Researcher: The target is an anti-sigma factor antagonist from Bacillaceae: MIQLSYSISGEHIVIQLSGDLDIESTELIEQELIPMLEKYQSIRLDFEKVLFVDSSGIGILMFLVQTLQEQNKEITICNVTAEVMEVLKLLQIPEILGESIFA

The starting binder is an antibody Fv: VH: EVQLVQSGAEVKKPGSSVKVSCKASGGTFSKSVISWVRQAPGQGLEWMGVIDTSLGTTNYAQKFQGRVTITADESTSTAYMELSSLRSEDTAVYYCARSDDTPLYIEYWGQGTLVTVSS VL: NFMLTQPHSVSESPGKTVTISCTRSSGSNIEMNVQWYQQRPGSAPTTVIYENDKRPSGVPDRFSGSIDSSSNSASLTISGLKTEDEADYYCQSDDVLKDILVFGGGTKLTVL

Backbone model:
């Protein structure tokens, strides 16, 4: 189960995700996180505490990023662990979402 | 150092309005987030609402919706809270409360303004 | 809407340690972001902890904050109690979806 916390500075919000990004993350992302982000123009997702991702979690991540990009928002992902980044790279996620999103 | 200096105590009659000022010094006022918090005698802190000066937006607690107006004047670095249709239960100390760049918490508190509502 | 619940009062002797709890009324996958304010009699509040465990400049390190996600709670811990610590303490969090701040009911700390 994933948890989130946030910090806000002006139109910028940093979201820290903690735990596992999997199918159980869907409700939090779709029903809570995406509505929360509507008023911010700049979003940073901090993956420092994301320990595990599976195919469902990657799908949810892609949906989140693409939704924010369709709203013309600036979105970045930082502090991805080596283990998680390996999984993302195997599925070519940085290429699909844009390598500049990953800091 | 950021400081918040509020206008002086007021005595008001029921049904009237009060407007409390909060002058800020220090920091960048155009990035500040100003909340208003009141405290009735012997009671706890009650959040009333907020203005985000960078976004130009306000939000009010449901209890005060329709009676409270929060504004800011960047040229004087001053925020205002106006409470209308005053009742005796509005007797309280009113605090302005500021943070730089975030609506999530308060970094600086004004000294408080006592508003007494009595006939 | 959620509520923050604090004990009405706590007391402890000088030199000892006290912990004041703050419990959020409903669980959430959004972690608590808790601030603590000290209010001495007749004075405005001052911030002693922000963002769960951070101290503003000038606040002694004997003040500490923590959260416990499993119990949906936050704690203010004051070690080495001094008589000047006698005050009311309020926790505060936010509901980011509603853009509101929420205060606890306050805890009166007595130093005996």
């Amino acid at each position: 189960m994933i948890q989130l916390s946030y910090s806000i500075s002006g139109e910028h919000i940093v979201i820290q995700l903690s735990g596992d990004l999997d199918i159980e993350s869907t409700e939090l992302i779709e029903q809570e996180l995406i509505p929360m982000l509507e008023k911010y123009q700049s979003i940073r997702l901090d993956f420092e505490k994301v320990l595990f991702v599976d195919s469902s979690g990657i799908g949810i991540l892609m949906f989140l990023v693409q939704t924010l990009q369709e709203q013309n928002k600036e979105i970045t992902i930082c502090n991805v662990t080596a283990e998680v980044m390996e999984v993302l790279k195997l599925l070519q996620i940085p290429e699909i979402l844009g390598e500049s999103i990953f800091a | 150092e950021v400081q918040l200096v509020q206008s002086g105590a007021e005595v008001k009659k029921p049904g009237s309005s009060v407007k409390v000022s909060c002058k800020a010094s220090g920091g960048t006022f155009s990035k500040s987030v100003i909340s208003w918090v009141r405290q009735a005698p012997g009671q706890g802190l009650e959040w009333m609402g907020v203005i985000d000066t960078s976004l130009g937006t306000t939000n009010y607690a449901q209890k005060f919706q329709g009676r409270v107006t929060i504004t800011a004047d960047e040229s004087t670095s001053t925020a205002y809270m106006e409470l209308s249709s005053l009742r005796s239960e509005d007797t309280a100390v009113y605090y302005c409360a500021r943070s730089d760049d975030t609506p999530l918490y308060i970094e600086y508190w004004g000294q408080g303004t006592l508003v007494t509502v009595s006939s | 809407n959620f509520m923050l619940t604090q004990p009405h009062s706590v007391s402890e002797s000088p030199g000892k340690t006290v912990t004041i709890s703050c419990t959020r009324s409903s669980g959430s996958n959004i972690e608590m972001n808790v601030q603590w304010y000290q209010q001495r009699p007749g004075s405005a509040p001052t911030t002693v902890i922000y963002e769960n465990d951070k101290r503003p400049s000038g606040v002694p390190d004997r003040f500490s904050g923590s959260i416990d996600s499993s119990s949906n709670s936050a704690s203010l811990t004051i070690s080495g109690l001094k008589t000047e610590d006698e005050a009311d303490y309020y926790c505060q969090s936010d509901d980011v979806l509603k853009d509101i701040l929420v205060f606890g009911g306050g805890t009166k700390l007595t130093v005996l």

How does it sit?

Modeller: All structures and binding changes here are computed, not measured. Binder residues are marked HC or LC for heavy or light chain, unmarked residues are the target's, and numbering is sequential along each chain.

CDR-L1 pairs its backbone with Leu4, in a target strand. CDR-H3 lies further along, from Tyr6 to Gly10, and CDR-H2 touches Glu11. CDR-L3 spans Tyr6 and the helix carrying Met36 and Lys39.

Researcher: LC Val96, in CDR-L3, rests against Tyr6 and Met36. If the design acquires LC V96I, which way does binding move?

Modeller: Upward, the prediction says, making this the best design so far. Isoleucine keeps both contacts, and its backbone hydrogen-bonds to Lys39. The extra carbon probably fills the hydrophobic space between strand and helix better.

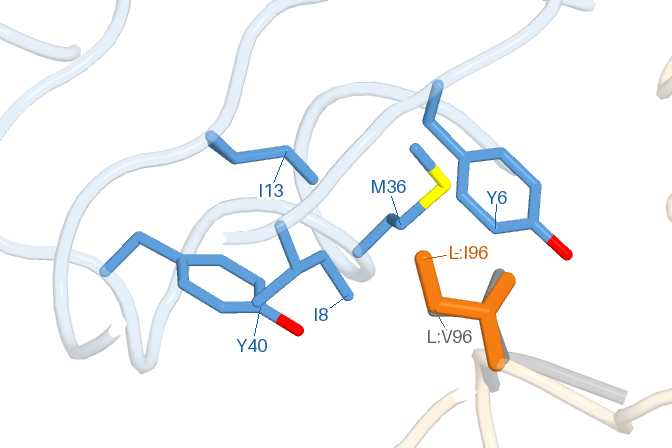
LC V96I near Tyr6, Met36 and Tyr40, with the old side chain gray, the new one orange and target residues blue. Only one of the repeated predictions is pictured each time, with dashes for its possible hydrogen bonds; the text goes by what most predictions agree on, which may be fewer bonds.

Researcher: HC Glu107, in CDR-H3, has no lasting contact with the target. Would the HC E107D mutant lose grip?

Modeller: No, its predicted grip stays about the same, and the edit is dropped. Aspartate makes no steady contact either, so shortening this acid probably matters little.

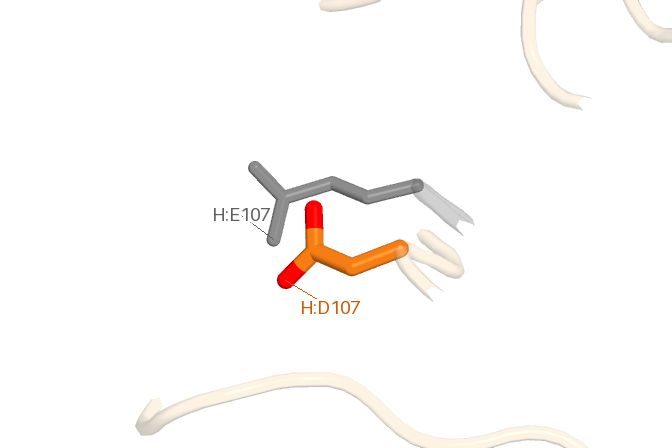
HC E107D, with no target residue close enough to draw.

Researcher: LC Asn29, in CDR-L1, touches Met1 and Leu28 and hydrogen-bonds to the backbones of Ile2 and Leu4. Would LC N29S be preferred over the best design so far?

Modeller: No, neither is predicted to bind better, so asparagine stays. Serine gives up Met1 and Ile2 but keeps Leu28 and the backbone pairing with Leu4, which may be what counts here.

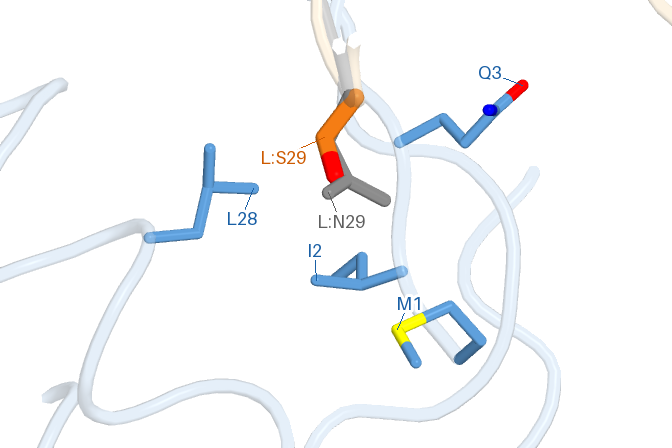
LC N29S near Met1, Ile2, Gln3 and Leu28.

Researcher: LC Asp99, in CDR-L3, lies against Lys39 in a salt bridge. Is the LC D99G mutant predicted to bind more strongly?

Modeller: No, it appears comparable and is not kept. Glycine only grazes Lys39, while LC Leu97 picks up Pro35. The bridge may be worth little, as is common when water competes for the charges.

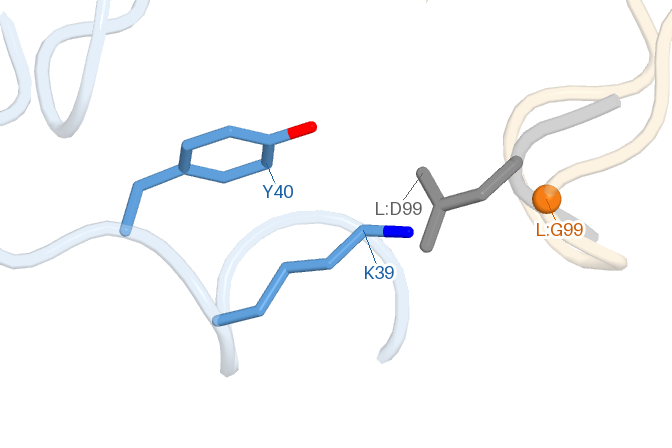
LC D99G near Lys39 and Tyr40.

Researcher: LC Ile30, in CDR-L1, sits against Leu4 and Tyr6. True or false: LC I30V would cost some binding.

Modeller: False; it gains predicted binding and is carried forward. Valine touches the same residues, but the surroundings shift. LC Asn33 hydrogen-bonds to Tyr6, LC Leu97 reaches Leu4 and HC Leu55 meets Lys39, while HC Asp101 releases Ser9 and Gly10. The smaller side chain may let the light chain settle more snugly.

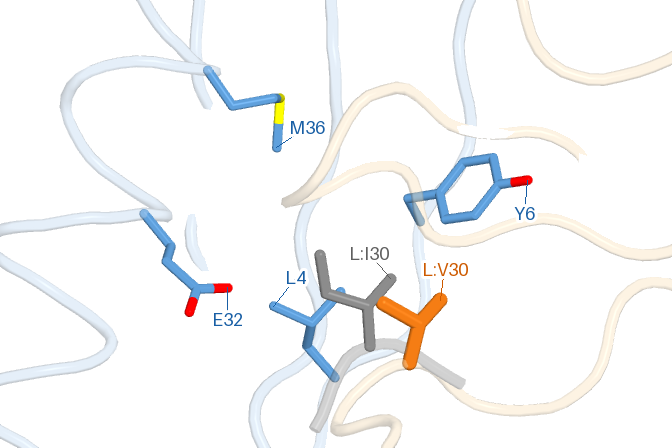
LC I30V near Leu4, Tyr6, Glu32 and Met36.

Researcher: LC Asn33, in CDR-L1, now has that hydrogen bond to Tyr6. Is binding worse or better with LC N33I?

Modeller: Neither; computed binding is essentially unchanged, and asparagine stays. Isoleucine leans on Tyr6 instead, so nonpolar contact may make up for the lost bond.

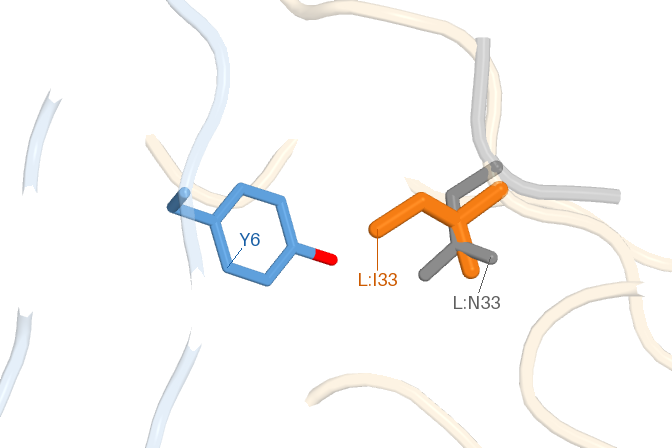
LC N33I beside Tyr6.

Researcher: LC Leu97, in CDR-L3, now nestles among Leu4, Leu28, Glu32 and Leu33. If the best design so far acquires LC L97R, where does binding go?

Modeller: Downward, by prediction, so leucine stays. Arginine forms a salt bridge with Glu32 and touches Met36, but leaves the target's leucines. LC Lys98 loses its own bridge to Glu32, and CDR-L1 loses contacts with Leu4 and Tyr6, though HC Asp101 regains Ser9 and Gly10. A charge pair seems a poor trade for that hydrophobic fit.

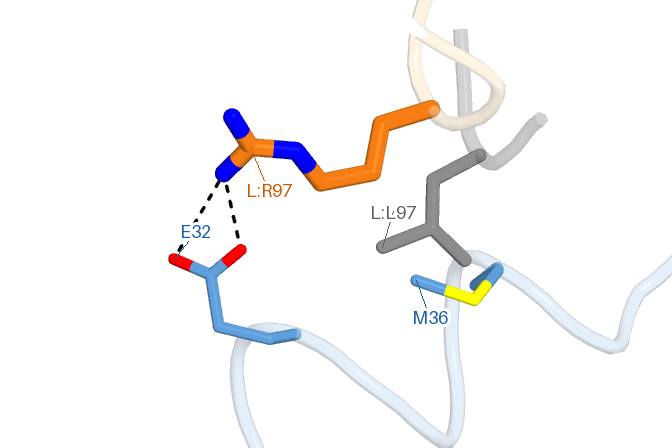
LC L97R near Glu32 and Met36, with the old binder laid onto the new pose.

Researcher: With LC Asn33 bonded to Tyr6 and LC Leu97 in that leucine patch, would a mutant combining LC N33F and LC L97N lose grip?

Modeller: Yes, its predicted grip loosens greatly, and both edits are dropped. No reliable pose emerges, so contacts cannot explain the loss. A polar asparagine plausibly suits the patch badly, but neither edit can be blamed alone.

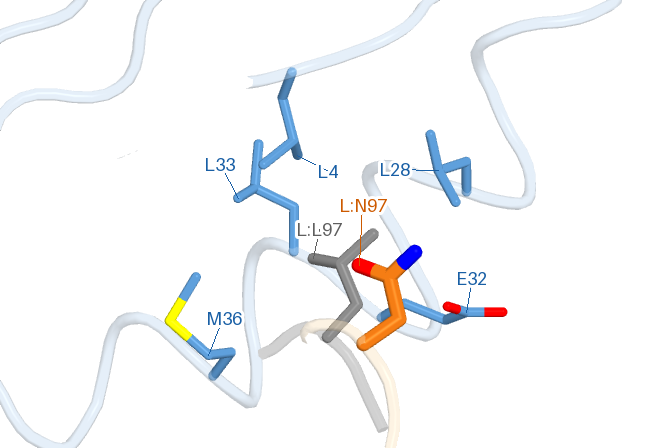
LC L97N near Leu4, Leu28, Glu32 and Leu33, with the mutant laid onto the earlier design's pose.

Researcher: Would LC L97H, replacing the same leucine between Leu4 and the helix, be preferred for engaging the target?

Modeller: No, the best design so far is predicted to bind better and stands. Histidine contacts Glu32 and Met36 but misses the leucines, and CDR-L1 again sheds contacts. Its flat, polar ring probably fits the patch poorly.

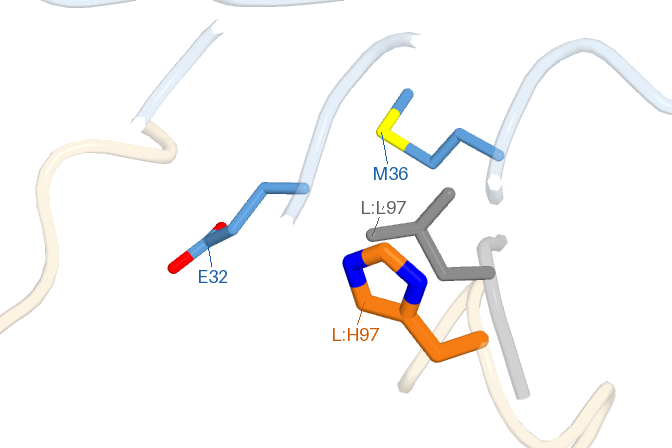
LC L97H near Glu32 and Met36, with the old binder laid onto the new pose.

Researcher: LC Ile96 lies against Tyr6 and Met36. Is the reversion LC I96V predicted to bind more strongly?

Modeller: No, it is predicted to bind far more weakly, so isoleucine stays. Valine touches the same pair, but LC Leu97 loses Leu28 and CDR-L1 loses contacts with Leu4 and Tyr6, while CDR-H3 gains some. Isoleucine's bulk may help seat the whole light chain.

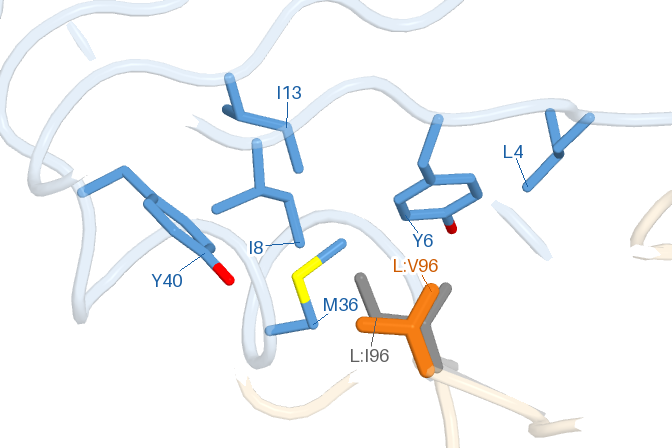
LC I96V near Leu4, Tyr6, Ile8 and Met36.

Researcher: Back at LC Leu97, which contacts Glu32 and the target's leucines, true or false: LC L97M would cost some binding.

Modeller: True, modelled binding is lost, and the edit is dropped. Methionine also ends up on Glu32 and Met36, and the LC Lys98 bridge disappears. Since methionine is hydrophobic too, leucine's branched shape seems to matter.

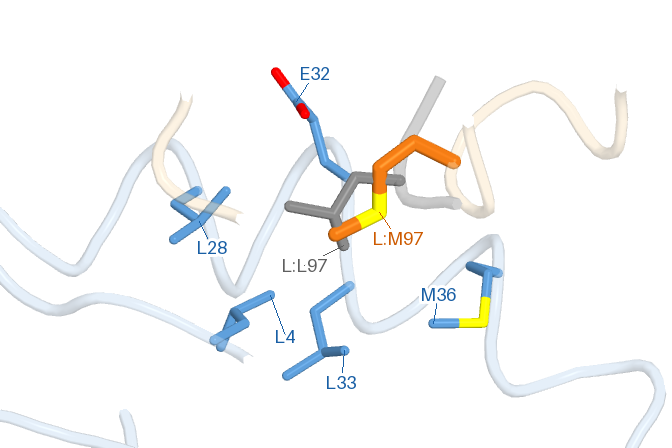
LC L97M near Leu4, Leu28, Glu32, Leu33 and Met36.

Researcher: LC Asp94, in CDR-L3, hydrogen-bonds to Tyr6. Is binding worse or better with LC D94R?

Modeller: Far worse in the prediction, so aspartate stays. Arginine merely brushes Tyr6, Ile8, Lys39 and Tyr40. LC Asn33 also loses Tyr6, and LC Leu97 slips from Leu4 to Met36. A short acid can accept a hydrogen bond from tyrosine's hydroxyl; arginine cannot, and its length probably unsettles its neighbours.

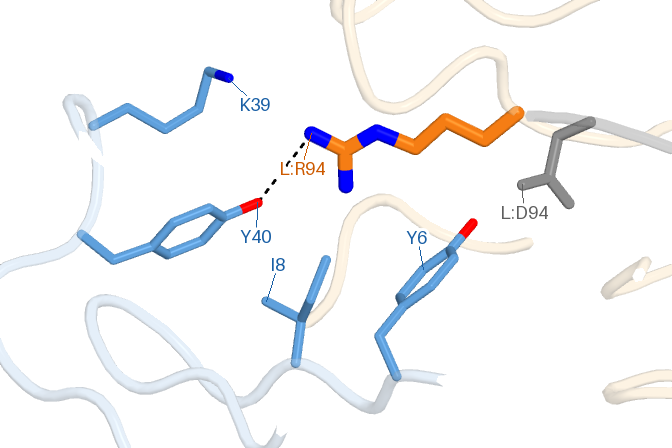
LC D94R near Tyr6, Ile8, Lys39 and Tyr40.

Researcher: LC Asp99 still forms its salt bridge with Lys39. If the design acquires LC D99W, which way does binding move?

Modeller: Probably nowhere; the prediction stays flat, and the edit is not kept. Tryptophan hardly meets Lys39, and HC Leu104 loses Tyr6. With both glycine and tryptophan tolerated, this position appears to contribute little.

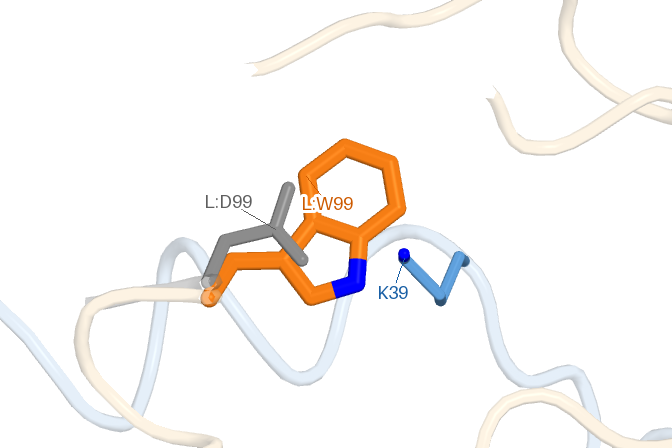
LC D99W beside Lys39.

Researcher: HC Leu55, in CDR-H2, rests on Lys39, and HC Thr102, in CDR-H3, just skims Ile8. Would a mutant with HC L55R and HC T102N lose grip?

Modeller: No, its predicted grip tightens, and both edits are carried forward. Arginine keeps the Lys39 contact and hydrogen-bonds to the Gly10 backbone, while asparagine still only skims Ile8. A long donor reaching that loop could explain the gain, but neither edit is tested alone.

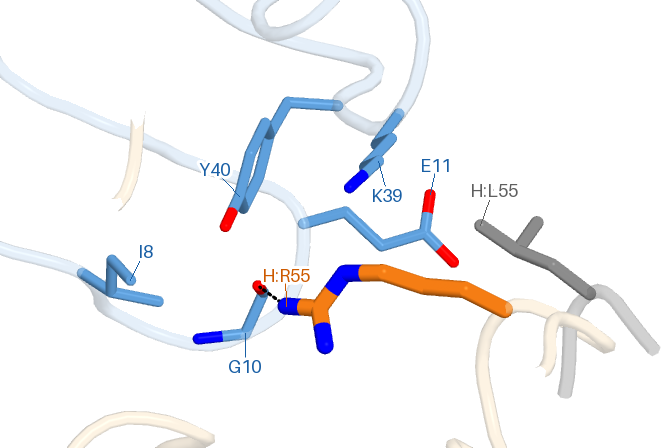
HC L55R near Gly10, Glu11, Lys39 and Tyr40.

Researcher: HC Leu104, in CDR-H3, presses against Tyr6 and Ile8. Would HC L104G be preferred over the best design so far?

Modeller: Yes, it is predicted to bind better and is kept. Glycine scarcely reaches Tyr6, so the contacts do not explain the gain. It may relieve crowding or let the loop bend more favorably.

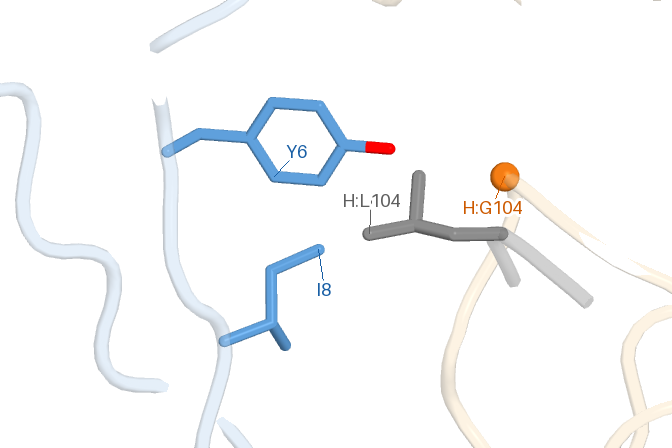
HC L104G near Tyr6 and Ile8.

Researcher: Which design is best overall?

Modeller: That one, carrying LC I30V, LC V96I, HC L55R, HC T102N and HC L104G. It is predicted to bind far better than the start, with a confidently modelled interface: VH: EVQLVQSGAEVKKPGSSVKVSCKASGGTFSKSVISWVRQAPGQGLEWMGVIDTSRGTTNYAQKFQGRVTITADESTSTAYMELSSLRSEDTAVYYCARSDDNPGYIEYWGQGTLVTVSS VL: NFMLTQPHSVSESPGKTVTISCTRSSGSNVEMNVQWYQQRPGSAPTTVIYENDKRPSGVPDRFSGSIDSSSNSASLTISGLKTEDEADYYCQSDDILKDILVFGGGTKLTVL

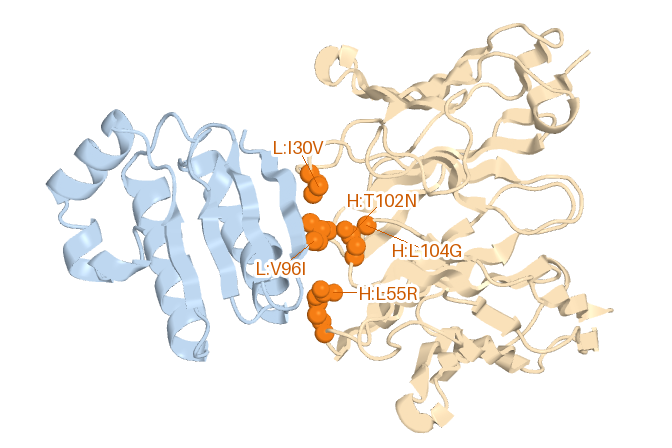
The final complex, with the target pale blue, the binder pale orange and side chains that differ from the start as orange spheres.

Researcher: What does this target want from a binder?

Modeller: The predictions favor closely fitted, branched hydrophobic side chains between its strand and helix: LC Ile96 on Tyr6 and Met36, LC Leu97 among Leu4, Leu28 and Leu33, and the compact LC Val30 on Leu4 and Tyr6. They also favor a short acceptor, LC Asp94, at Tyr6, with CDR-L1 still pairing with the Leu4 backbone. On the heavy chain, they favor HC Arg55 reaching Gly10 and Tyr40, taken together with HC Asn102, and glycine over leucine at HC 104.

They argue against shrinking LC 96, putting charged, polar or unbranched residues at LC 97, and placing a long cation at LC 94. The edits tried at LC 29, LC 33, LC 99 and HC 107 leave predicted binding about level, so even a visible hydrogen bond or salt bridge can be dispensable.